Student: The target is a putative pterin-4-alpha-carbinolamine dehydratase from Paracoccus: MTDRSKDKIVEGAPALLPDELRRALADLPDWRLAEDGKSICREWRFKNFRRAAQLANLAAWQAEAAGHHPDIAFGWGHARVTYATHSAGGVTMNDLIMAARLDTALG

The starting binder is a nanobody: QLQLVESGGGLVQAGGSLRLSCTASGSTNLMGWFRQGPGKEREFVAVIYVKDGGTYYVDSVKGRFTISRDNAKNTLYLQMNSLKSEDTAVYYCAALSATPDDIELYWGKGTRVTVSS

Folding the sequences together gives this model.
């Protein structure tokens, strides 16, 4: 089990090869690869809108701290955070690091 | 309800140092500092992850500011060295509290830091 939450964000990181990505996602069991293979996401359920908005605020806080930003969607009782590196054309180690940091904050 | 109480702000000359404190009344998962300068948006400064002690900073303060936490006192610190006029702001303590079915983000009232030339 590799703890990626303490790894550093590296500008210009390349997209992971499919085998690398599959192995890395084994360490992030709550995160799923998108159908297009170019992003990872996690979803939450909450009792109301305010809780979902607070999840969104956490993700935004971490994004500003790292300089690497997700797409965030939320509504009444649910939130979803999606990491991708568009400039690399897929999922990079930076996306995995951000996912691990979010999991650690919730932990 | 979690309470956050900041202290340690004040007037300081450029090049000087200040240490901010923030005491939390209950358990937290993340604690950090934000600041809002005159006429500016509130911006992230630093965060500490309570579980593993990881710390992260905005680039403009790296090497000058150090965030730390005293677990026994439930107190967050921000050591600010080599202060610059652009560090003038109201500094806000922030904390996240999360349980399996609940998440809350809390803010302190802020403490003013003024850096004079």
């Amino acid at each position: 089990m590799t703890d990626r939450s303490k790894d550093k964000i590296v500008e210009g990181a390349p997209a992971l090869l499919p085998d690398e990505l599959r192995r890395a996602l084994a360490d992030l069991p709550d995160w799923r690869l998108a159908e297009d293979g170019k992003s990872i996401c996690r979803e939450w359920r909450f009792k109301n809108f305010r809780r979902a908005a607070q999840l969104a605020n956490l993700a935004a806080w971490q994004a500003e701290a790292a300089g690497h930003h997700p797409d965030i969607a939320f509504g009444w009782g649910h939130a979803r955070v999606t990491y991708a590196t568009h400039s690399a054309g897929g999922v990079t180690m930076n996306d995995l690091i951000m996912a691990a940091r979010l999991d650690t904050a919730l932990g | 309800q979690l309470q956050l109480v900041e202290s340690g702000g004040g007037l300081v000359q450029a090049g000087g140092s200040l240490r901010l404190s923030c005491t939390a009344s209950g358990s937290t998962n993340l604690m950090g500092w934000f600041r809002q300068g005159p006429g500016k948006e509130r911006e992230f400064v630093a965060v500490i992850y309570v579980k593993d002690g990881g710390t992260y900073y905005v680039d403009s303060v790296k090497g000058r500011f150090t965030i730390s936490r005293d677990n026994a006192k439930n107190t967050l610190y921000l050591q600010m060295n080599s202060l610059k006029s652009e560090d003038t702001a109201v500094y806000y303590c922030a904390a996240l509290s999360a349980t399996p079915d609940d998440i809350e983000l809390y803010w302190g009232k802020g403490t003013r830091v003024t850096v004079s030339s």

Where do they meet?

Tutor: Mostly on the target's helices. Its W61, L58 and A105 form a hydrophobic centre, flanked by basic R50 and R51 and by R101 and a loop carrying D3, S5 and K6. Numbering is sequential, with no antibody scheme. The structures and binding effects are plausible, but all are computed rather than measured.

Student: What do D52->N, D102->E and E104->R do together?

Tutor: Binder D52 hydrogen-bonds to target S5 and K6 near the like-charged D3. D102 forms a salt bridge with target R51, and E104 with R50 and R51. The predicted effect is negative. N52 adds a hydrogen bond to D3, but E102 switches to R50 and R104 has no stable partner. Reversing a charge beside two arginines probably outweighs any gain.

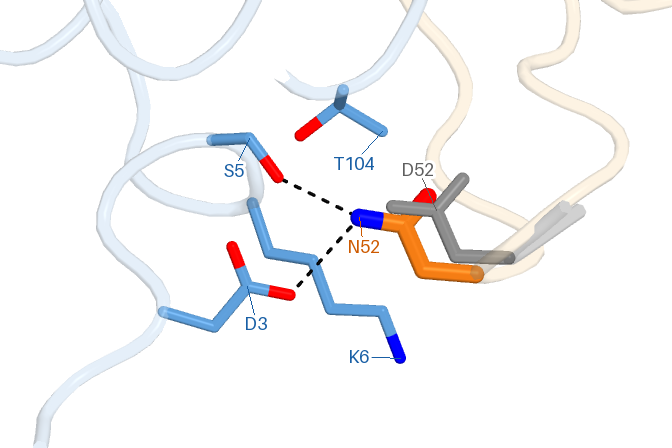
D52->N near target D3, S5 and K6, with the old side chain gray, the new one orange and target residues blue. Throughout, dashed lines are the polar contacts of just the one model drawn; only those that persist from model to model count as bonds in the text.

Student: And N29->Q with Y56->M?

Tutor: N29 hydrogen-bonds to the backbone of target A105, and Y56 to target R101 and the S5 backbone. The predicted effect is strongly negative. No reliable pose emerges, and either substitution could be responsible.

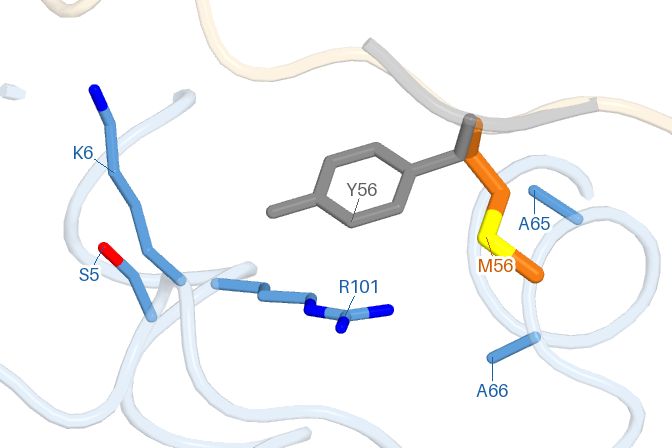
Y56->M, overlaid on the earlier pose, near target S5 and R101.

Student: What about D52->S, G54->R and L105->I?

Tutor: D52 holds the target loop, G54 has no lasting contact, and L105 rests on target W61. Here the predicted effect is positive, and all three enter the working design. I105 meets target N57, L58 and W61, and its backbone bonds to Q54. S52 gives up its loop contacts, while binder R54 leans on target K6 despite their like charges. Broader packing or less repulsion from D3 may explain the gain.

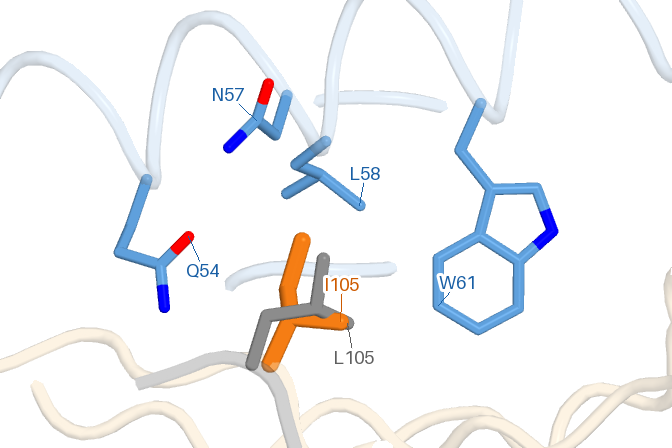
L105->I among target Q54, N57, L58 and W61.

Student: How do G32->V, D102->Q and I103->W fare?

Tutor: G32 grazes target W61, D102 pairs with target R51, and I103 nestles among target F46, R51, Q54, L55 and L58. Their predicted effect is negative. V32 presses on W61 while binder F44 and V47 lose it, W103 trades L58 for target L106, and Q102 forfeits the salt bridge. Crowding and the lost charge are both candidates.

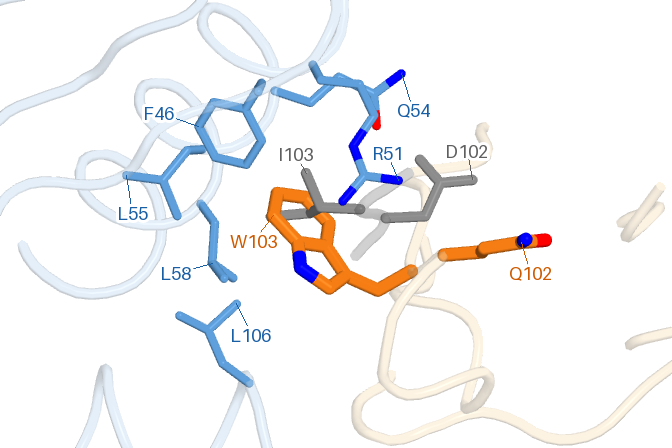
I103->W and D102->Q near target F46, R51, Q54 and L55.

Student: L30->A alone?

Tutor: L30 lies against target A105. Shortening it has a large negative predicted effect. The design has no dependable pose, suggesting that leucine supplies needed hydrophobic bulk.

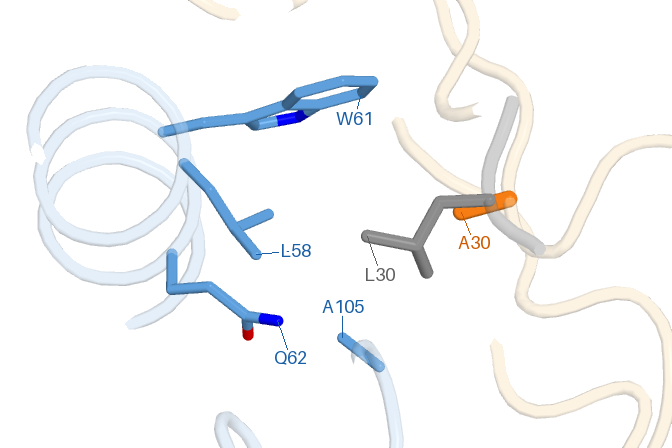
L30->A, overlaid on the earlier pose, near target L58, W61 and A105.

Student: And L30->Y with Y56->F?

Tutor: L30 touches target A105, while Y56 rests on target R101 and bonds to the S5 backbone. The predicted effect is strongly negative. The pose is uncertain; tyrosine may be too big or polar at position 30, but this pair cannot isolate that.

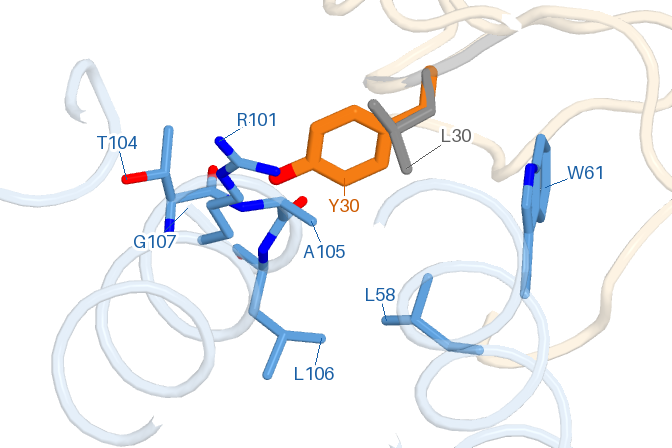
L30->Y, overlaid on the earlier pose, near target L58, W61 and A105.

Student: What of L30->A with I105->L?

Tutor: L30 meets target A105, and I105 spans target Q54, N57, L58 and W61. The prediction is a large negative effect, with no settled pose. L30->A does that alone, so we learn little about position 105.

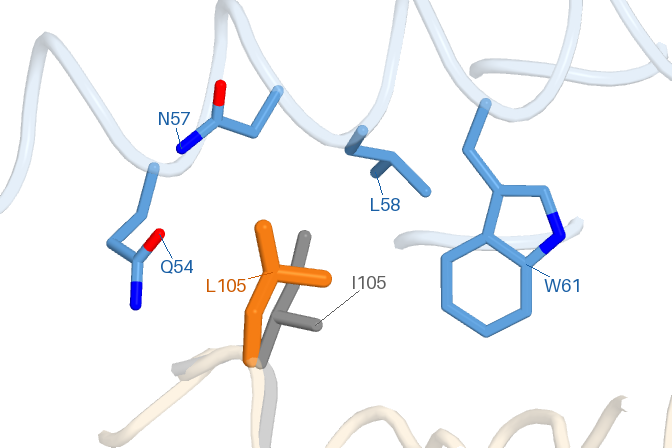
I105->L, overlaid on the earlier pose, near target N57, L58 and W61.

Student: How about M31->I, Y56->E and E104->Q?

Tutor: M31 skims target W61, Y56 contacts target S5 and R101, and E104 engages target R50, R51 and Q54. Together their predicted effect is negative. I31 stays marginal. E56 gains a salt bridge to R101, but Q104 loses its bridges and binder Y49 lets go of target Q62 and A105. Those losses probably dominate.

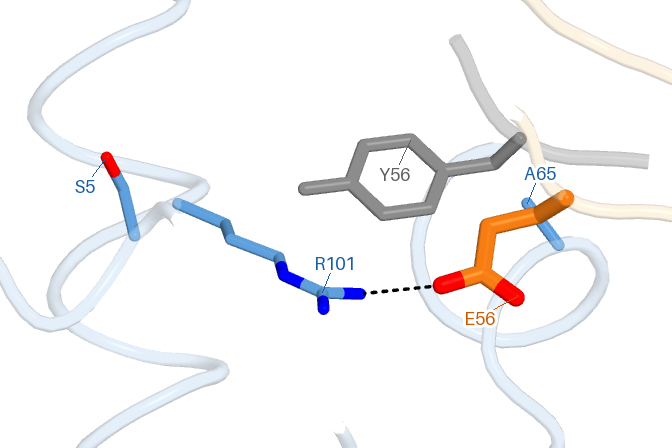
Y56->E beside target S5, A65 and R101.

Student: D102->Y with I105->L?

Tutor: D102 pairs with target R51, and I105 covers target N57, L58 and W61. The predicted effect is sharply negative. Without a trustworthy pose, I can only suspect the missing charge, the altered packing or both.

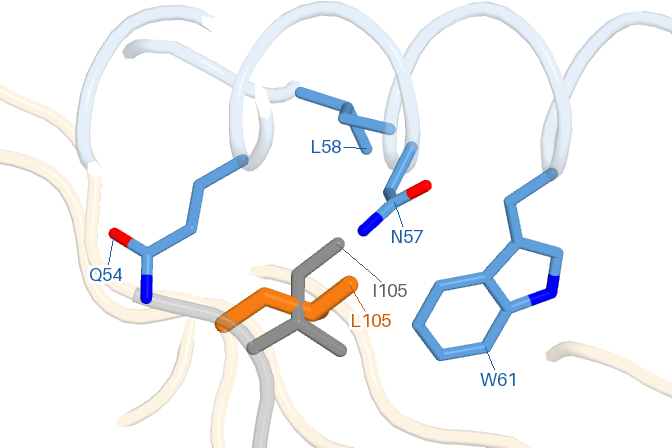
I105->L beside target Q54, N57, L58 and W61.

Student: What does G32->F do?

Tutor: G32 only brushes target W61. The substitution has a strongly negative predicted effect and leaves no convincing pose. Glycine probably leaves room that the tryptophan needs.

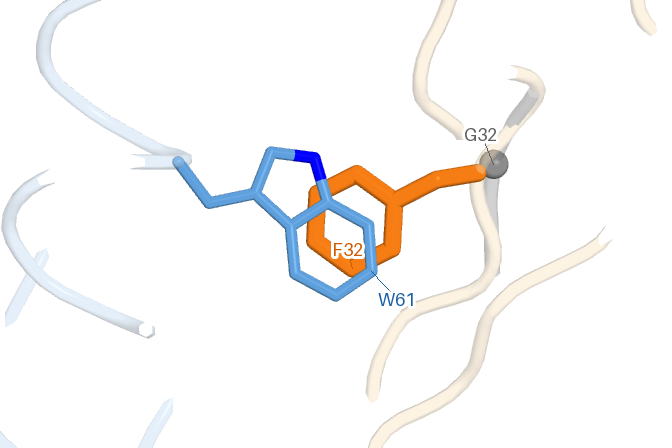
G32->F, overlaid on the earlier pose, beside target W61.

Student: And N29->H?

Tutor: N29 bonds to the backbone of target A105. The predicted effect is large and negative. H29 bonds to the backbone of both target T104 and A105 and rests on A105, but binder L30 and Y49 lose A105, and F44 loses target W61. The ring seems to gain contacts at its neighbours' expense.

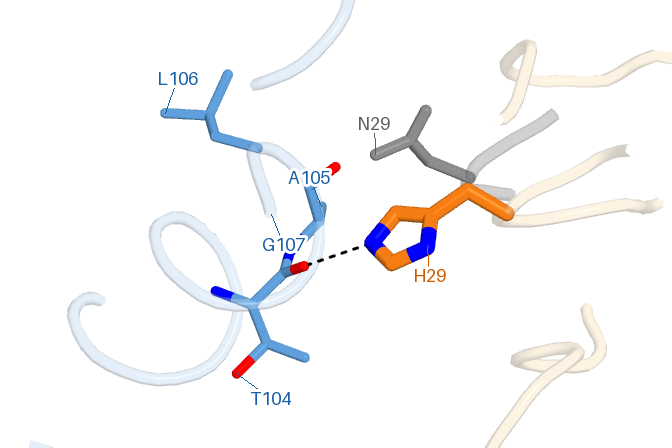
N29->H near target T104, A105, L106 and G107.

Student: What about G32->Y?

Tutor: G32 sits just within reach of target W61. The predicted effect is strongly negative. As with phenylalanine, no reliable pose appears, consistent with too little space for a ring.

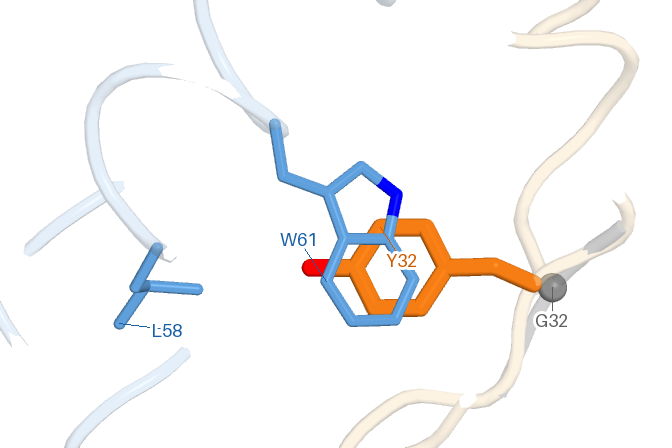
G32->Y, overlaid on the earlier pose, near target L58 and W61.

Student: How do R54->A and Y56->F fare?

Tutor: Binder R54 lies against target K6; Y56 rests on target R101 and bonds to the S5 backbone. The predicted effect is positive, so the working design takes both. A54 scarcely reaches K6, F56 keeps R101 without the hydrogen bond, and binder Y49 regains R101, though L30 leaves target A105. Relieved repulsion may help, and the hydroxyl looks dispensable. That also points to L30->Y as the earlier pair's problem.

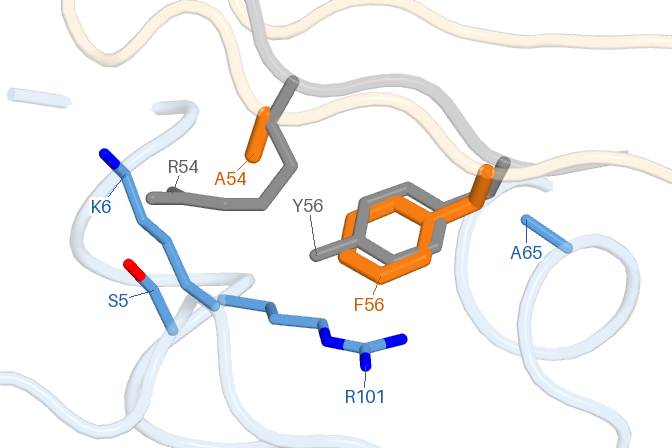
Y56->F and R54->A near target S5, K6 and R101.

Student: And S52->N?

Tutor: S52 now bonds through its backbone to target K6. This has a positive predicted effect and joins the working design. N52 hydrogen-bonds to target D3 and S5 and lies against K6, while binder K51 reaches target T104. A neutral amide probably suits the loop because it can donate to D3, which aspartate repels. The first design likely suffers from its other two substitutions.

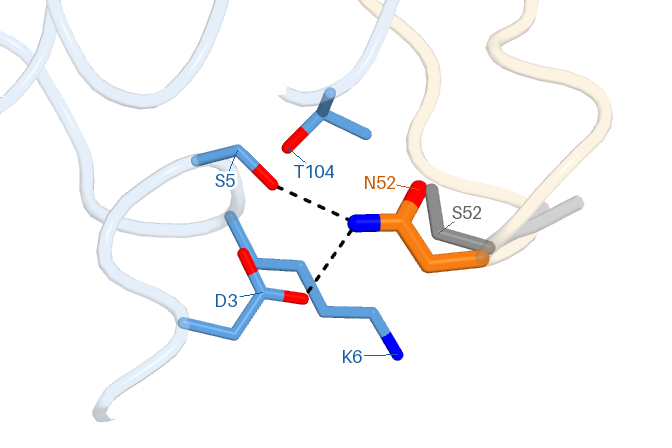
S52->N beside target D3, S5, K6 and T104.

Student: What happens with Y49->A?

Tutor: Y49 hydrogen-bonds to target Q62 and lies across R101, T104 and A105. Removing its ring has a strongly negative predicted effect. A49 hardly reaches T104, and binder N29 loses its backbone bond, so tyrosine appears to support this whole patch.

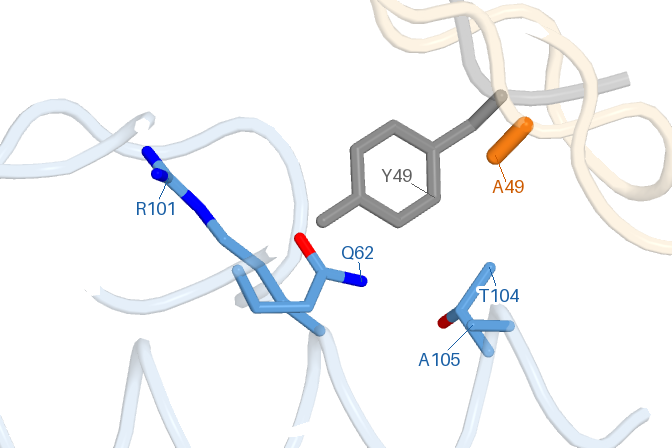
Y49->A among target Q62, R101, T104 and A105.

Student: A94->F?

Tutor: A94 touches target W61. The predicted effect is negative. F94 still meets W61, but binder I105 loses target N57 and L58, and F44 loses target E64. The added bulk may push the surfaces apart.

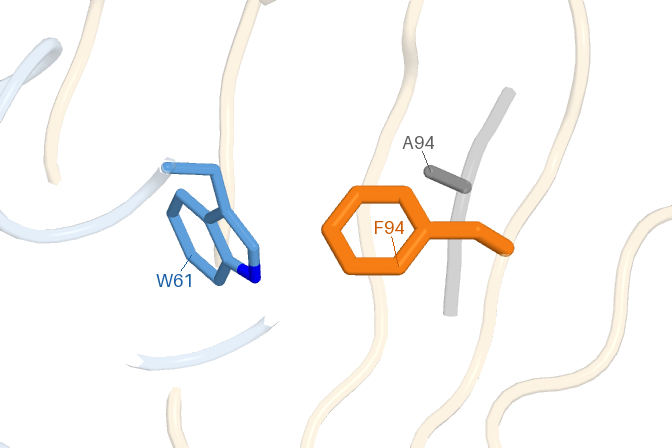
A94->F beside target W61.

Student: And L30->F?

Tutor: In the working design, L30 rests on target W61. A large negative effect is predicted. F30 reaches target L58, W61, Q62 and A105, while binder N29 loses its bond to A105. That loss may matter, but the contacts do not fully explain so large a drop.

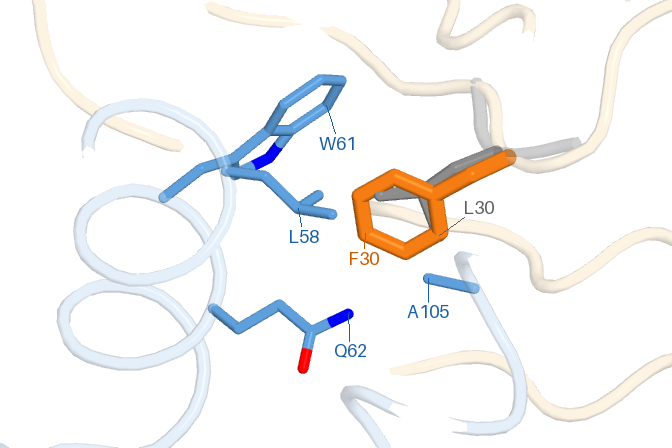
L30->F among target L58, W61, Q62 and A105.

Student: Which design is best overall?

Tutor: The one carrying D52->N, G54->A, Y56->F and L105->I, whose combined predicted effect relative to the start is strongly positive: QLQLVESGGGLVQAGGSLRLSCTASGSTNLMGWFRQGPGKEREFVAVIYVKNGATFYVDSVKGRFTISRDNAKNTLYLQMNSLKSEDTAVYYCAALSATPDDIEIYWGKGTRVTVSS

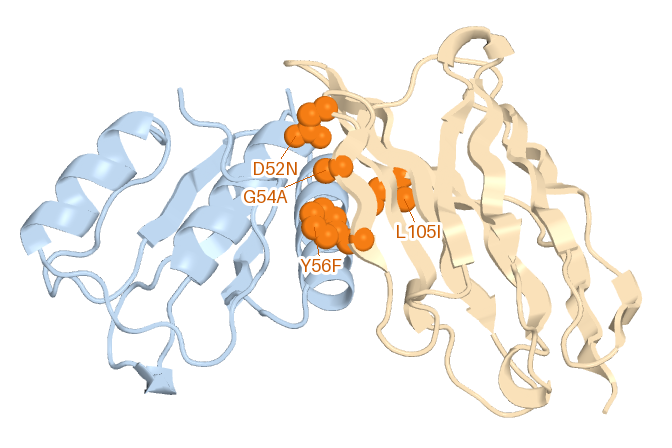
The whole final complex, with the target pale blue, the binder pale orange and side chains that differ from the start as orange spheres.

Student: So what does this target want from a binder?

Tutor: The predictions favor a close hydrophobic fit around target W61 and L58, made by binder L30, F34, V47, L96 and I105, with I103 alongside and small G32 and A94 leaving room. They favor acidic binder residues at 102 and 104 facing target R51 and R50, aromatic Y49 and F56 against target R101, and neutral amides at 29 and 52 for the target's A105 backbone and its D3 and S5.

They argue against rings at binder 29, 32 and 94, resizing L30 and trimming Y49. Less certainly, since those substitutions come in groups, they discourage removing the acids at 102 and 104 or placing a positive charge beside target K6. Extra contacts tend to bring no predicted benefit when neighbouring ones are lost.